# Fitting an antibody Fv to a helical face of a DUF4351 protein

A glutamate stands out from a helix of the target, a DUF4351 domain-containing protein from an unclassified Rhodopirellula. The starting antibody Fv surrounds it with aromatic rings and also reaches the alanines, methionine and leucine farther along the helix. Every structure and binding effect described here is predicted by computation rather than measured.

Target: MQRDEQARLEAAEERGEARGEAIGRVRVLQSLAGVAESTIEDLRMRSSEELAAMEVALKRQLRERN

Starting Fv: VH: QVQLVQSGAEVKKPGSSVKVSCKASGGTLDDSFVSWVRQAPGQGLEWMGWILPGADKINYAQKFQGRVIITADESSNTAYMELNSLKSEDTAVYYCAKNKEYDPVTGSFDGLYVLDIWGQGTMVTVSS VL: DIVLTQTPLSLPVSLGDQASISCRSSQSVVDSRGNTQLHWYLQKPGQSPKLLIYKASNRASGVPDRFSGSGSGTDFTLKISRVEAEDLGVYFCSQYKSFPSLTFGAGTKLELK

H: and L: mark the binder's heavy and light chains, and residues without a prefix belong to the target. Numbering is sequential along each chain. Each design is made from, and compared with, the current lead, initially the starting Fv.

## Design 1

Q: H:K57 in CDR-H2 touches E49 and A52, while H:P104 in CDR-H3 lies against A57, L58 and Q61. Do H:K57→S and H:P104→V make a stronger predicted binder?

A: No, an equivalent one, so the lead stays. Serine loses the lysine's contacts, valine keeps the proline's, and H:E101 gains a salt bridge with R60. Losses and gains may cancel.

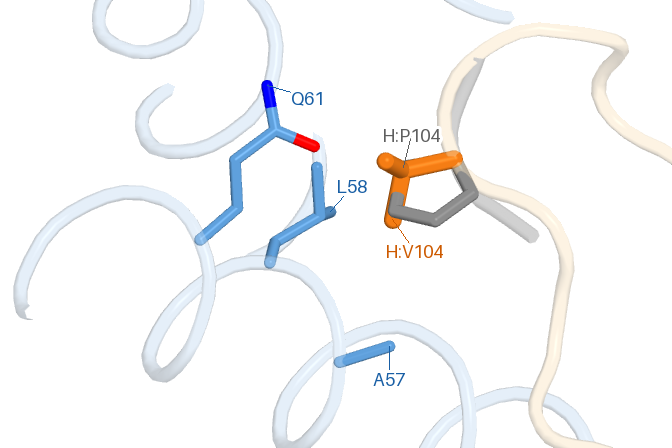
H:P104→V beside A57, L58 and Q61, with the old side chain gray, the new one orange and target residues blue. Only one of the repeated predictions is pictured each time, with dashes for its possible hydrogen bonds; only those that persist from model to model count as bonds in the text.

## Design 2

Q: H:L52 in CDR-H2 covers A52 and A53, and H:Y102 in CDR-H3 covers M54 and A57. Do H:L52→F and H:Y102→W weaken the modelled interaction?

A: Yes, greatly, and the pair is dropped. No reliable binding arrangement emerges. Two larger side chains may crowd the same stretch of helix, but neither can be blamed individually.

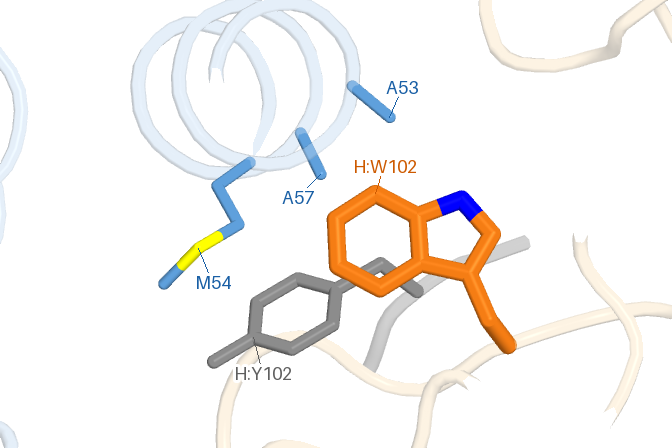
H:Y102→W with A53, M54 and A57.

## Design 3

Q: H:Y102 meets M54 and A57, and H:F109, also in CDR-H3, rests against R46, E50 and M54. Do H:Y102→F and H:F109→Y favour or disfavour binding?

A: They disfavour predicted binding and are not kept. H:F102 adds L58 and H:Y113 hydrogen-bonds to S47, but H:Y109 trades its former partners for A53. Leaving that patch plausibly outweighs the gains.

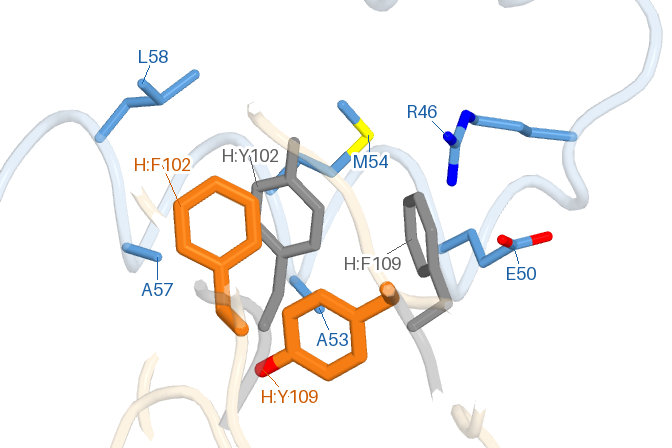
H:Y102→F and H:F109→Y among R46, E50, A53, M54, A57 and L58.

## Design 4

Q: Is H:Y102→W alone, replacing the ring over M54 and A57, expected to enhance or reduce affinity?

A: It is expected to do neither, and the lead stands. Tryptophan touches A53, M54 and L58, while H:P104 loses A57 and Q61. The larger ring seems to redistribute packing, and by itself does not account for design 2.

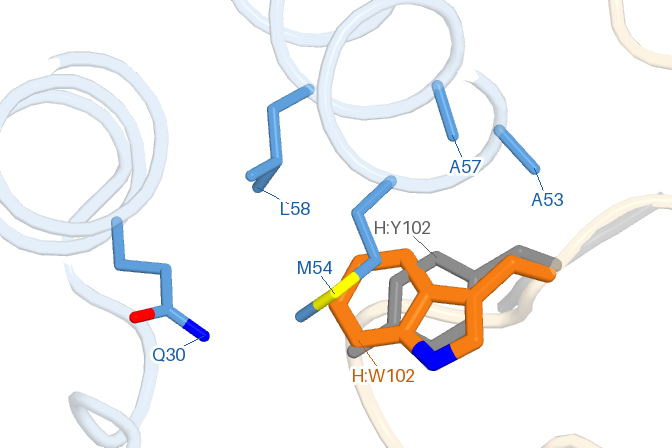
H:Y102→W near A53, M54, A57 and L58.

## Design 5

Q: H:L52 contacts A52 and A53, and H:F109 contacts R46, E50 and M54. With H:L52→F and H:F109→Q, would the complex be more or less stable?

A: Much less stable in the prediction, so both are discarded. The Fv has no convincing placement. Glutamine lacks phenylalanine's flat, nonpolar face, a possible cause, though the changes are not separated.

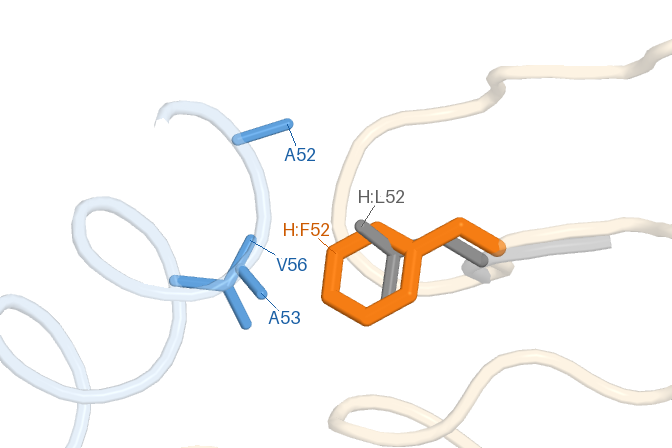
H:L52→F beside A52, A53 and V56.

## Design 6

Q: H:F33 in CDR-H1 touches E49 and A53, and H:L112 in CDR-H3 touches E50. Is the variant with H:F33→W and H:L112→Y a stronger predicted binder?

A: No, it is about equal and is not adopted. Tryptophan stays against E49 and hydrogen-bonds to its backbone but gives up A53, while H:Y112 has no lasting contact. The new bond may just offset the lost packing.

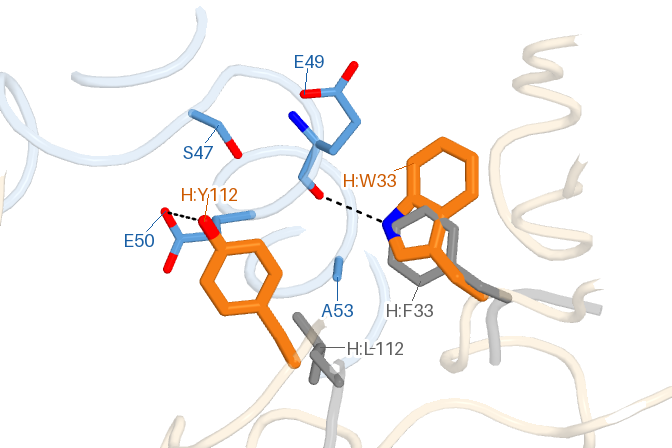
H:F33→W and H:L112→Y with S47, E49, E50 and A53.

## Design 7

Q: Does H:Y102→P, at the position covering M54 and A57, weaken the predicted interaction?

A: Yes, severely, and the lead is retained. No dependable complex is modelled. Proline removes the broad aromatic surface that tryptophan preserved, and its restricted backbone may also bend CDR-H3 out of shape.

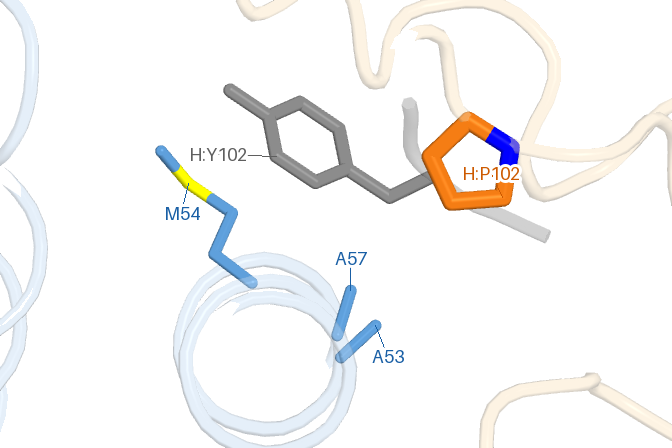
H:Y102→P near A53, M54 and A57.

## Design 8

Q: H:K57 touches E49 and A52, and L:F99 in CDR-L3 also lies against E49. How do H:K57→P and L:F99→S bear on binding?

A: They strongly disfavour it in the model, leaving the placement uncertain, and are set aside. Both shorten side chains around E49, and proline may distort CDR-H2. Design 1 suggests that the lysine itself can be spared.

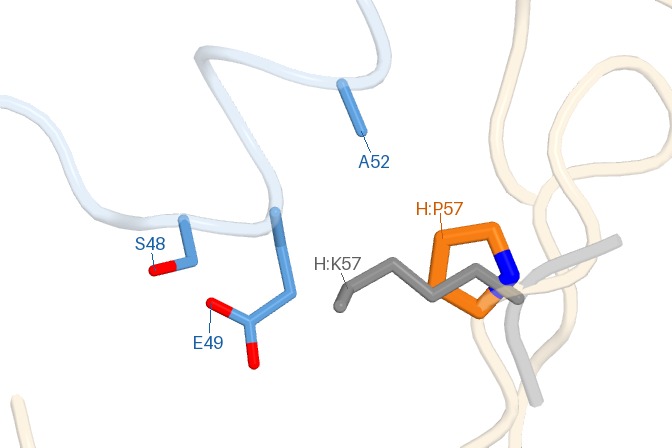
H:K57→P with S48, E49 and A52.

## Design 9

Q: H:G54 in CDR-H2 only grazes V56, while H:F109 spans R46, E50 and M54. Are H:G54→Q and H:F109→G expected to raise or lower affinity?

A: They are expected to lower it, and neither is kept. Glutamine settles against V56, but H:G109 makes only faint contact with E50, and H:T28 and H:D31 lose R60 and V56 respectively. The missing ring is a likely cost.

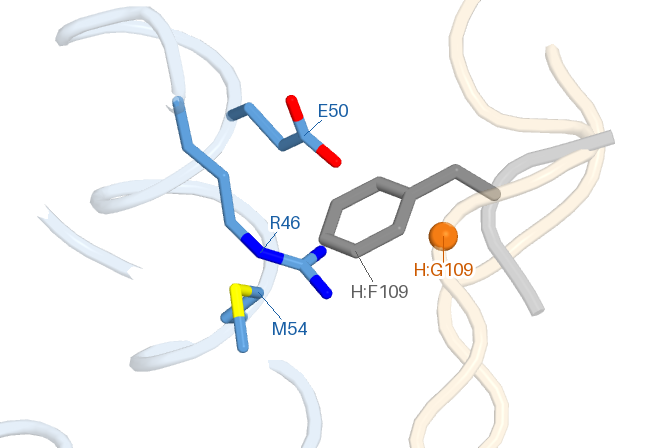
H:F109→G beside R46, E50 and M54.

## Design 10

Q: H:G54 sits at the edge of V56, and H:Y113 in CDR-H3 leans on E50. Would H:G54→P and H:Y113→I make the complex more or less stable?

A: Far less stable, by prediction, so the lead holds. No trustworthy arrangement is found. Proline could strain the CDR-H2 turn, and isoleucine lacks tyrosine's ring and hydroxyl; either might be responsible.

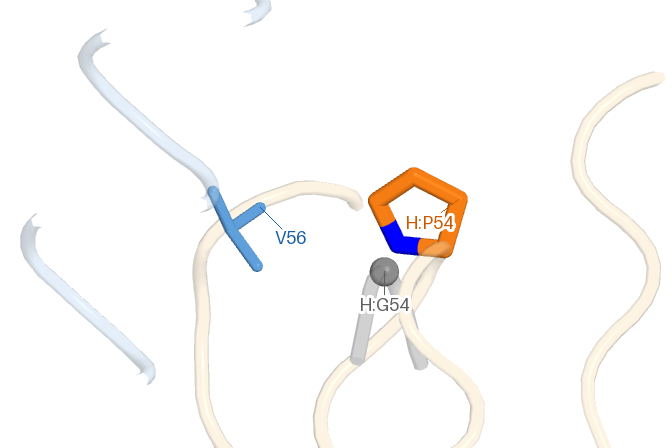
H:G54→P near V56.

## Design 11

Q: H:L52 touches A52 and A53, whereas H:G107 in CDR-H3 has no regular partner. Do H:L52→F and H:G107→N give a stronger predicted binder?

A: Yes, and this becomes the current lead. Phenylalanine keeps both alanines and adds V56, while asparagine brushes S38 and M54. H:Y102 and H:L112 gain A53, although H:F33 loses it, H:T28 loses R60 and H:P104 loses Q61.

Small alanines plausibly leave room for a ring. Since H:L52→F also appears in designs 2 and 5, its effect seems to depend on the accompanying change, and the credit belongs to the pair.

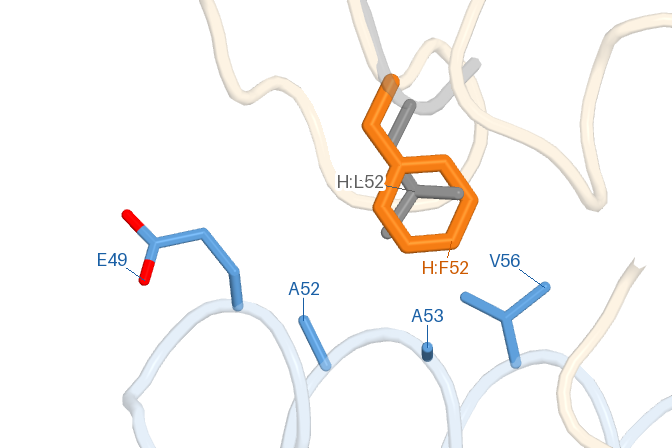
H:L52→F with E49, A52, A53 and V56.

## Design 12

Q: H:F109 still covers R46, E50 and M54, and L:F99 flanks E49. Do H:F109→R and L:F99→R weaken the modelled interaction?

A: Yes, sharply, and both are rejected. The Fv cannot be placed with confidence. Arginines might seem suited to the glutamates, but they replace flat packing surfaces, and H:R109 could be repelled by R46.

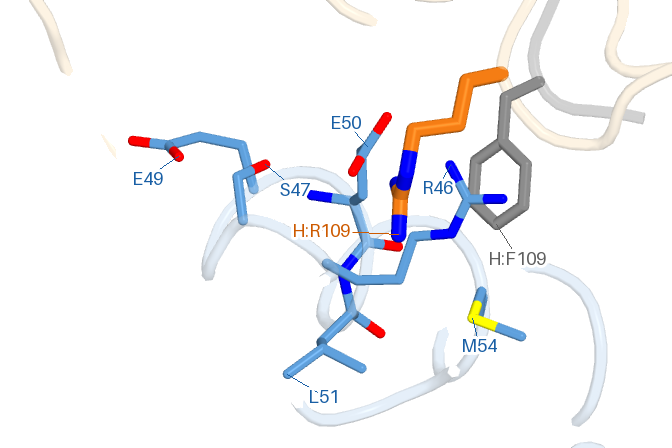
H:F109→R, laid onto the earlier design's pose, near R46, E49, E50 and M54.

## Design 13

Q: Does H:F109→Y alone, at the ring against R46, E50 and M54, favour or disfavour binding?

A: It heavily disfavours predicted binding, and phenylalanine stays. No credible complex results, although the only addition is a hydroxyl. Together with the displaced tyrosine of design 3, this suggests a snug site with little room for it.

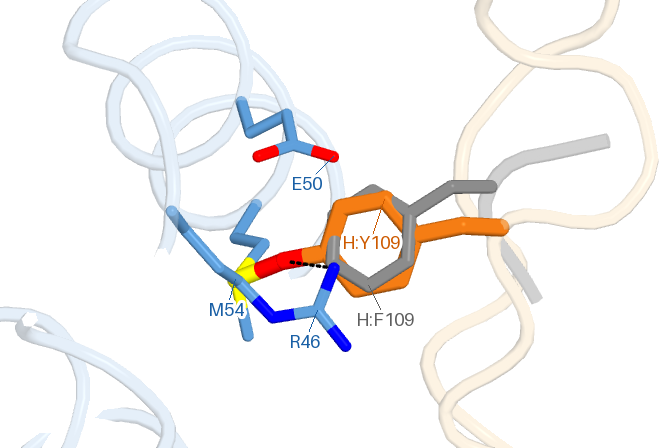
H:F109→Y against R46, E50 and M54.

## Design 14

Q: H:A55 in CDR-H2 skims A52 and V56, and H:P104 now touches only L58. Are H:A55→M and H:P104→K expected to enhance or reduce affinity?

A: A large reduction is expected, and the lead is unchanged. The modelled placement is unreliable. Lysine brings charge to a hydrophobic spot, and methionine may be too long for its space; their shares are unknown.

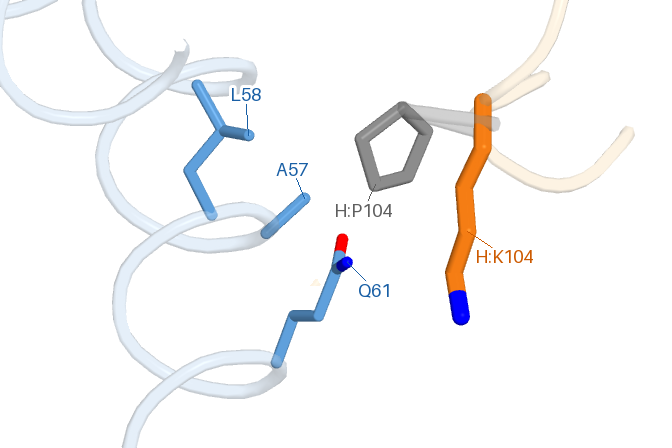
H:P104→K beside A57, L58 and Q61.

## Design 15

Q: H:P104 meets L58. L:R33 in CDR-L1 forms a salt bridge with D42 but also presses against the like-charged R46. Would H:P104→V and L:R33→N make the complex more or less stable?

A: More stable in the prediction, and both pass into the new lead. Valine contacts V35, A57 and L58, and H:E101 gains a salt bridge with R60. Asparagine gives up D42 and lightly touches M45, R46 and E50. Wider hydrophobic contact and relief of repulsion may both help, though valine's pairing in design 1 brings no net gain.

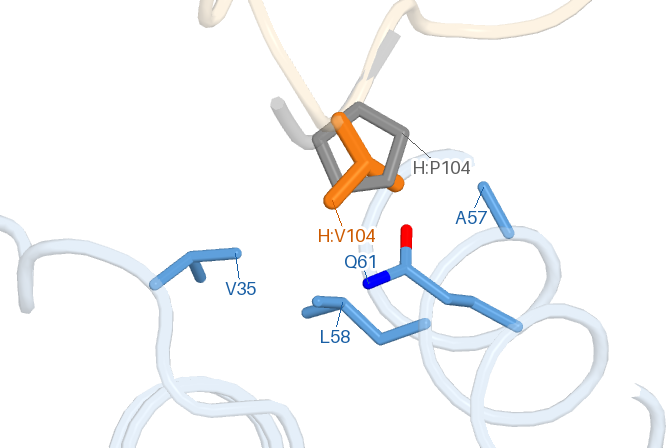
H:P104→V with V35, A57, L58 and Q61.

## Design 16

Q: H:F109 lies on R46, E50 and M54, while L:A56 in CDR-L2 makes no steady contact. Is the variant with H:F109→T and L:A56→V a stronger predicted binder?

A: No, it is weaker and is not kept. Threonine hydrogen-bonds to R46 and E50 but loses M54, and H:Y102 loses A53. L:V56 stays clear of the target. The polar bonds apparently fail to replace the ring's packing.

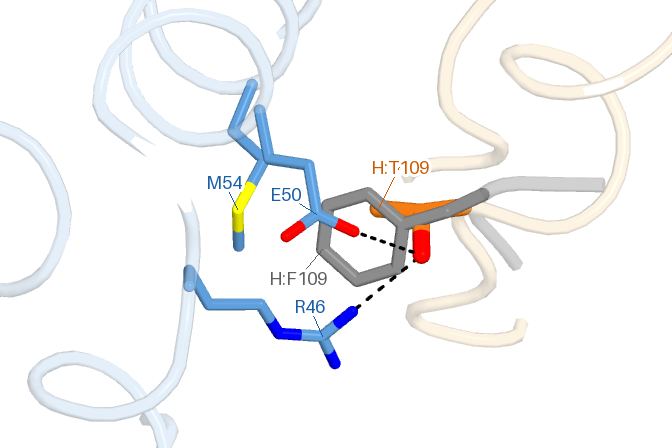
H:F109→T near R46, E50 and M54.

## Design 17

Q: Does L:A56→V by itself, at a position with no regular target partner, weaken the interaction?

A: No, the predicted interaction is essentially unaffected, and the lead keeps alanine. Valine likewise makes no lasting contact. This points to H:F109→T as the cause of the decline in design 16.

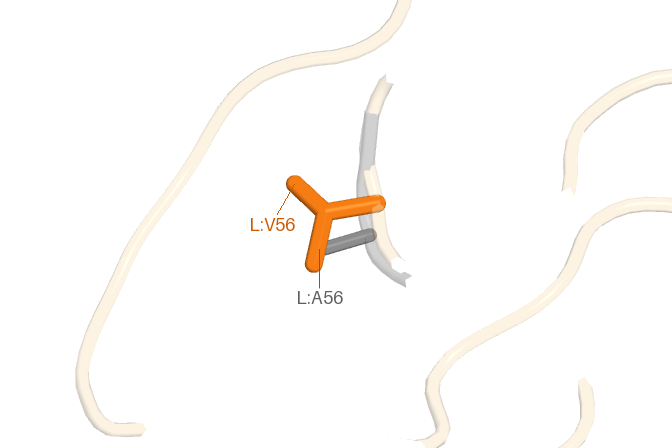
L:A56→V, with no target residue close enough to draw.

## Design 18

Q: L:P100 in CDR-L3 has no consistent contact with the target. Does L:P100→Y favour or disfavour binding?

A: It favours predicted binding and enters the lead. Tyrosine hydrogen-bonds to E49, and neighbouring L:F99 gains E50, though H:F52 loses A52. The longer side chain probably supplies a polar partner for the glutamate while leaving the surrounding rings in place.

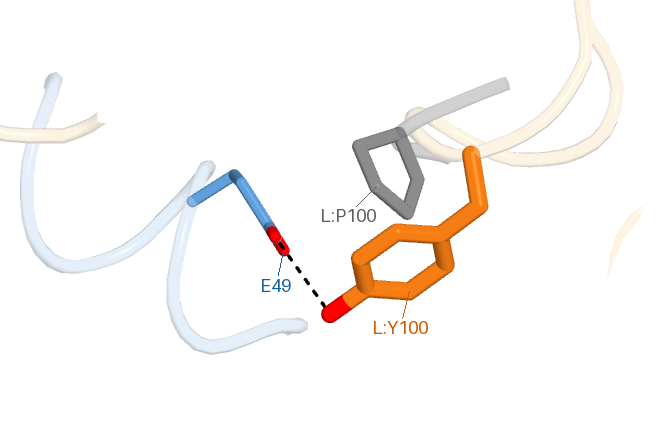
L:P100→Y beside E49.

## What the target wants

Design 18 is the best overall, carrying H:L52→F, H:P104→V, H:G107→N, L:R33→N and L:P100→Y. Its interface is modelled with confidence, and it is predicted to bind far better than the starting Fv.

Final Fv: VH: QVQLVQSGAEVKKPGSSVKVSCKASGGTLDDSFVSWVRQAPGQGLEWMGWIFPGADKINYAQKFQGRVIITADESSNTAYMELNSLKSEDTAVYYCAKNKEYDVVTNSFDGLYVLDIWGQGTMVTVSS VL: DIVLTQTPLSLPVSLGDQASISCRSSQSVVDSNGNTQLHWYLQKPGQSPKLLIYKASNRASGVPDRFSGSGSGTDFTLKISRVEAEDLGVYFCSQYKSFYSLTFGAGTKLELK

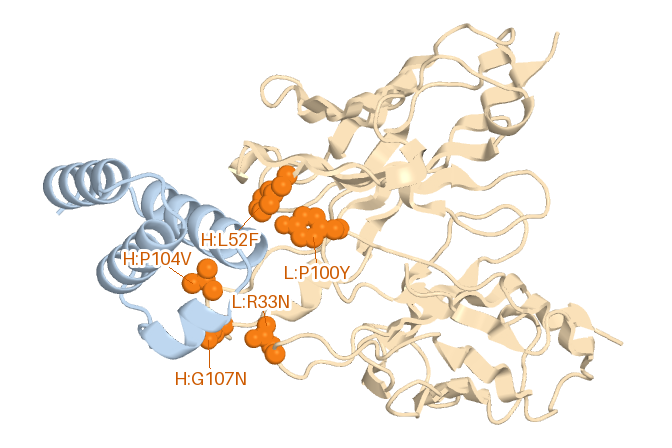
The final complex, with the target pale blue, the binder pale orange and side chains that differ from the start as orange spheres.

The predictions favour aromatic rings and hydrogen-bond donors around the glutamates. H:F33, H:W50 and L:F99 surround E49, with L:Y100 bonding to it, while H:L112 rests against E50 and H:Y113 bonds to it. At H:109 they favour phenylalanine across R46, E50 and M54, since every design replacing it fares worse.

Farther along the helix, they favour hydrophobic cover: H:F52 over A53 and V56, a large aromatic at H:102 over A53 and M54, and compact H:V104 against V35, A57 and L58. H:D31 adds a salt bridge with R60. Neutral asparagine at L:33 near R46 and asparagine at H:107 are supported only as members of their pairs, as are H:F52 and H:V104.

The predictions argue against proline at H:102 and even an added hydroxyl at H:109. With less certainty, because the changes come paired, they also argue against prolines at H:54 and H:57, positive charges at H:104, H:109 and L:99, and removing the ring at L:99 or H:113.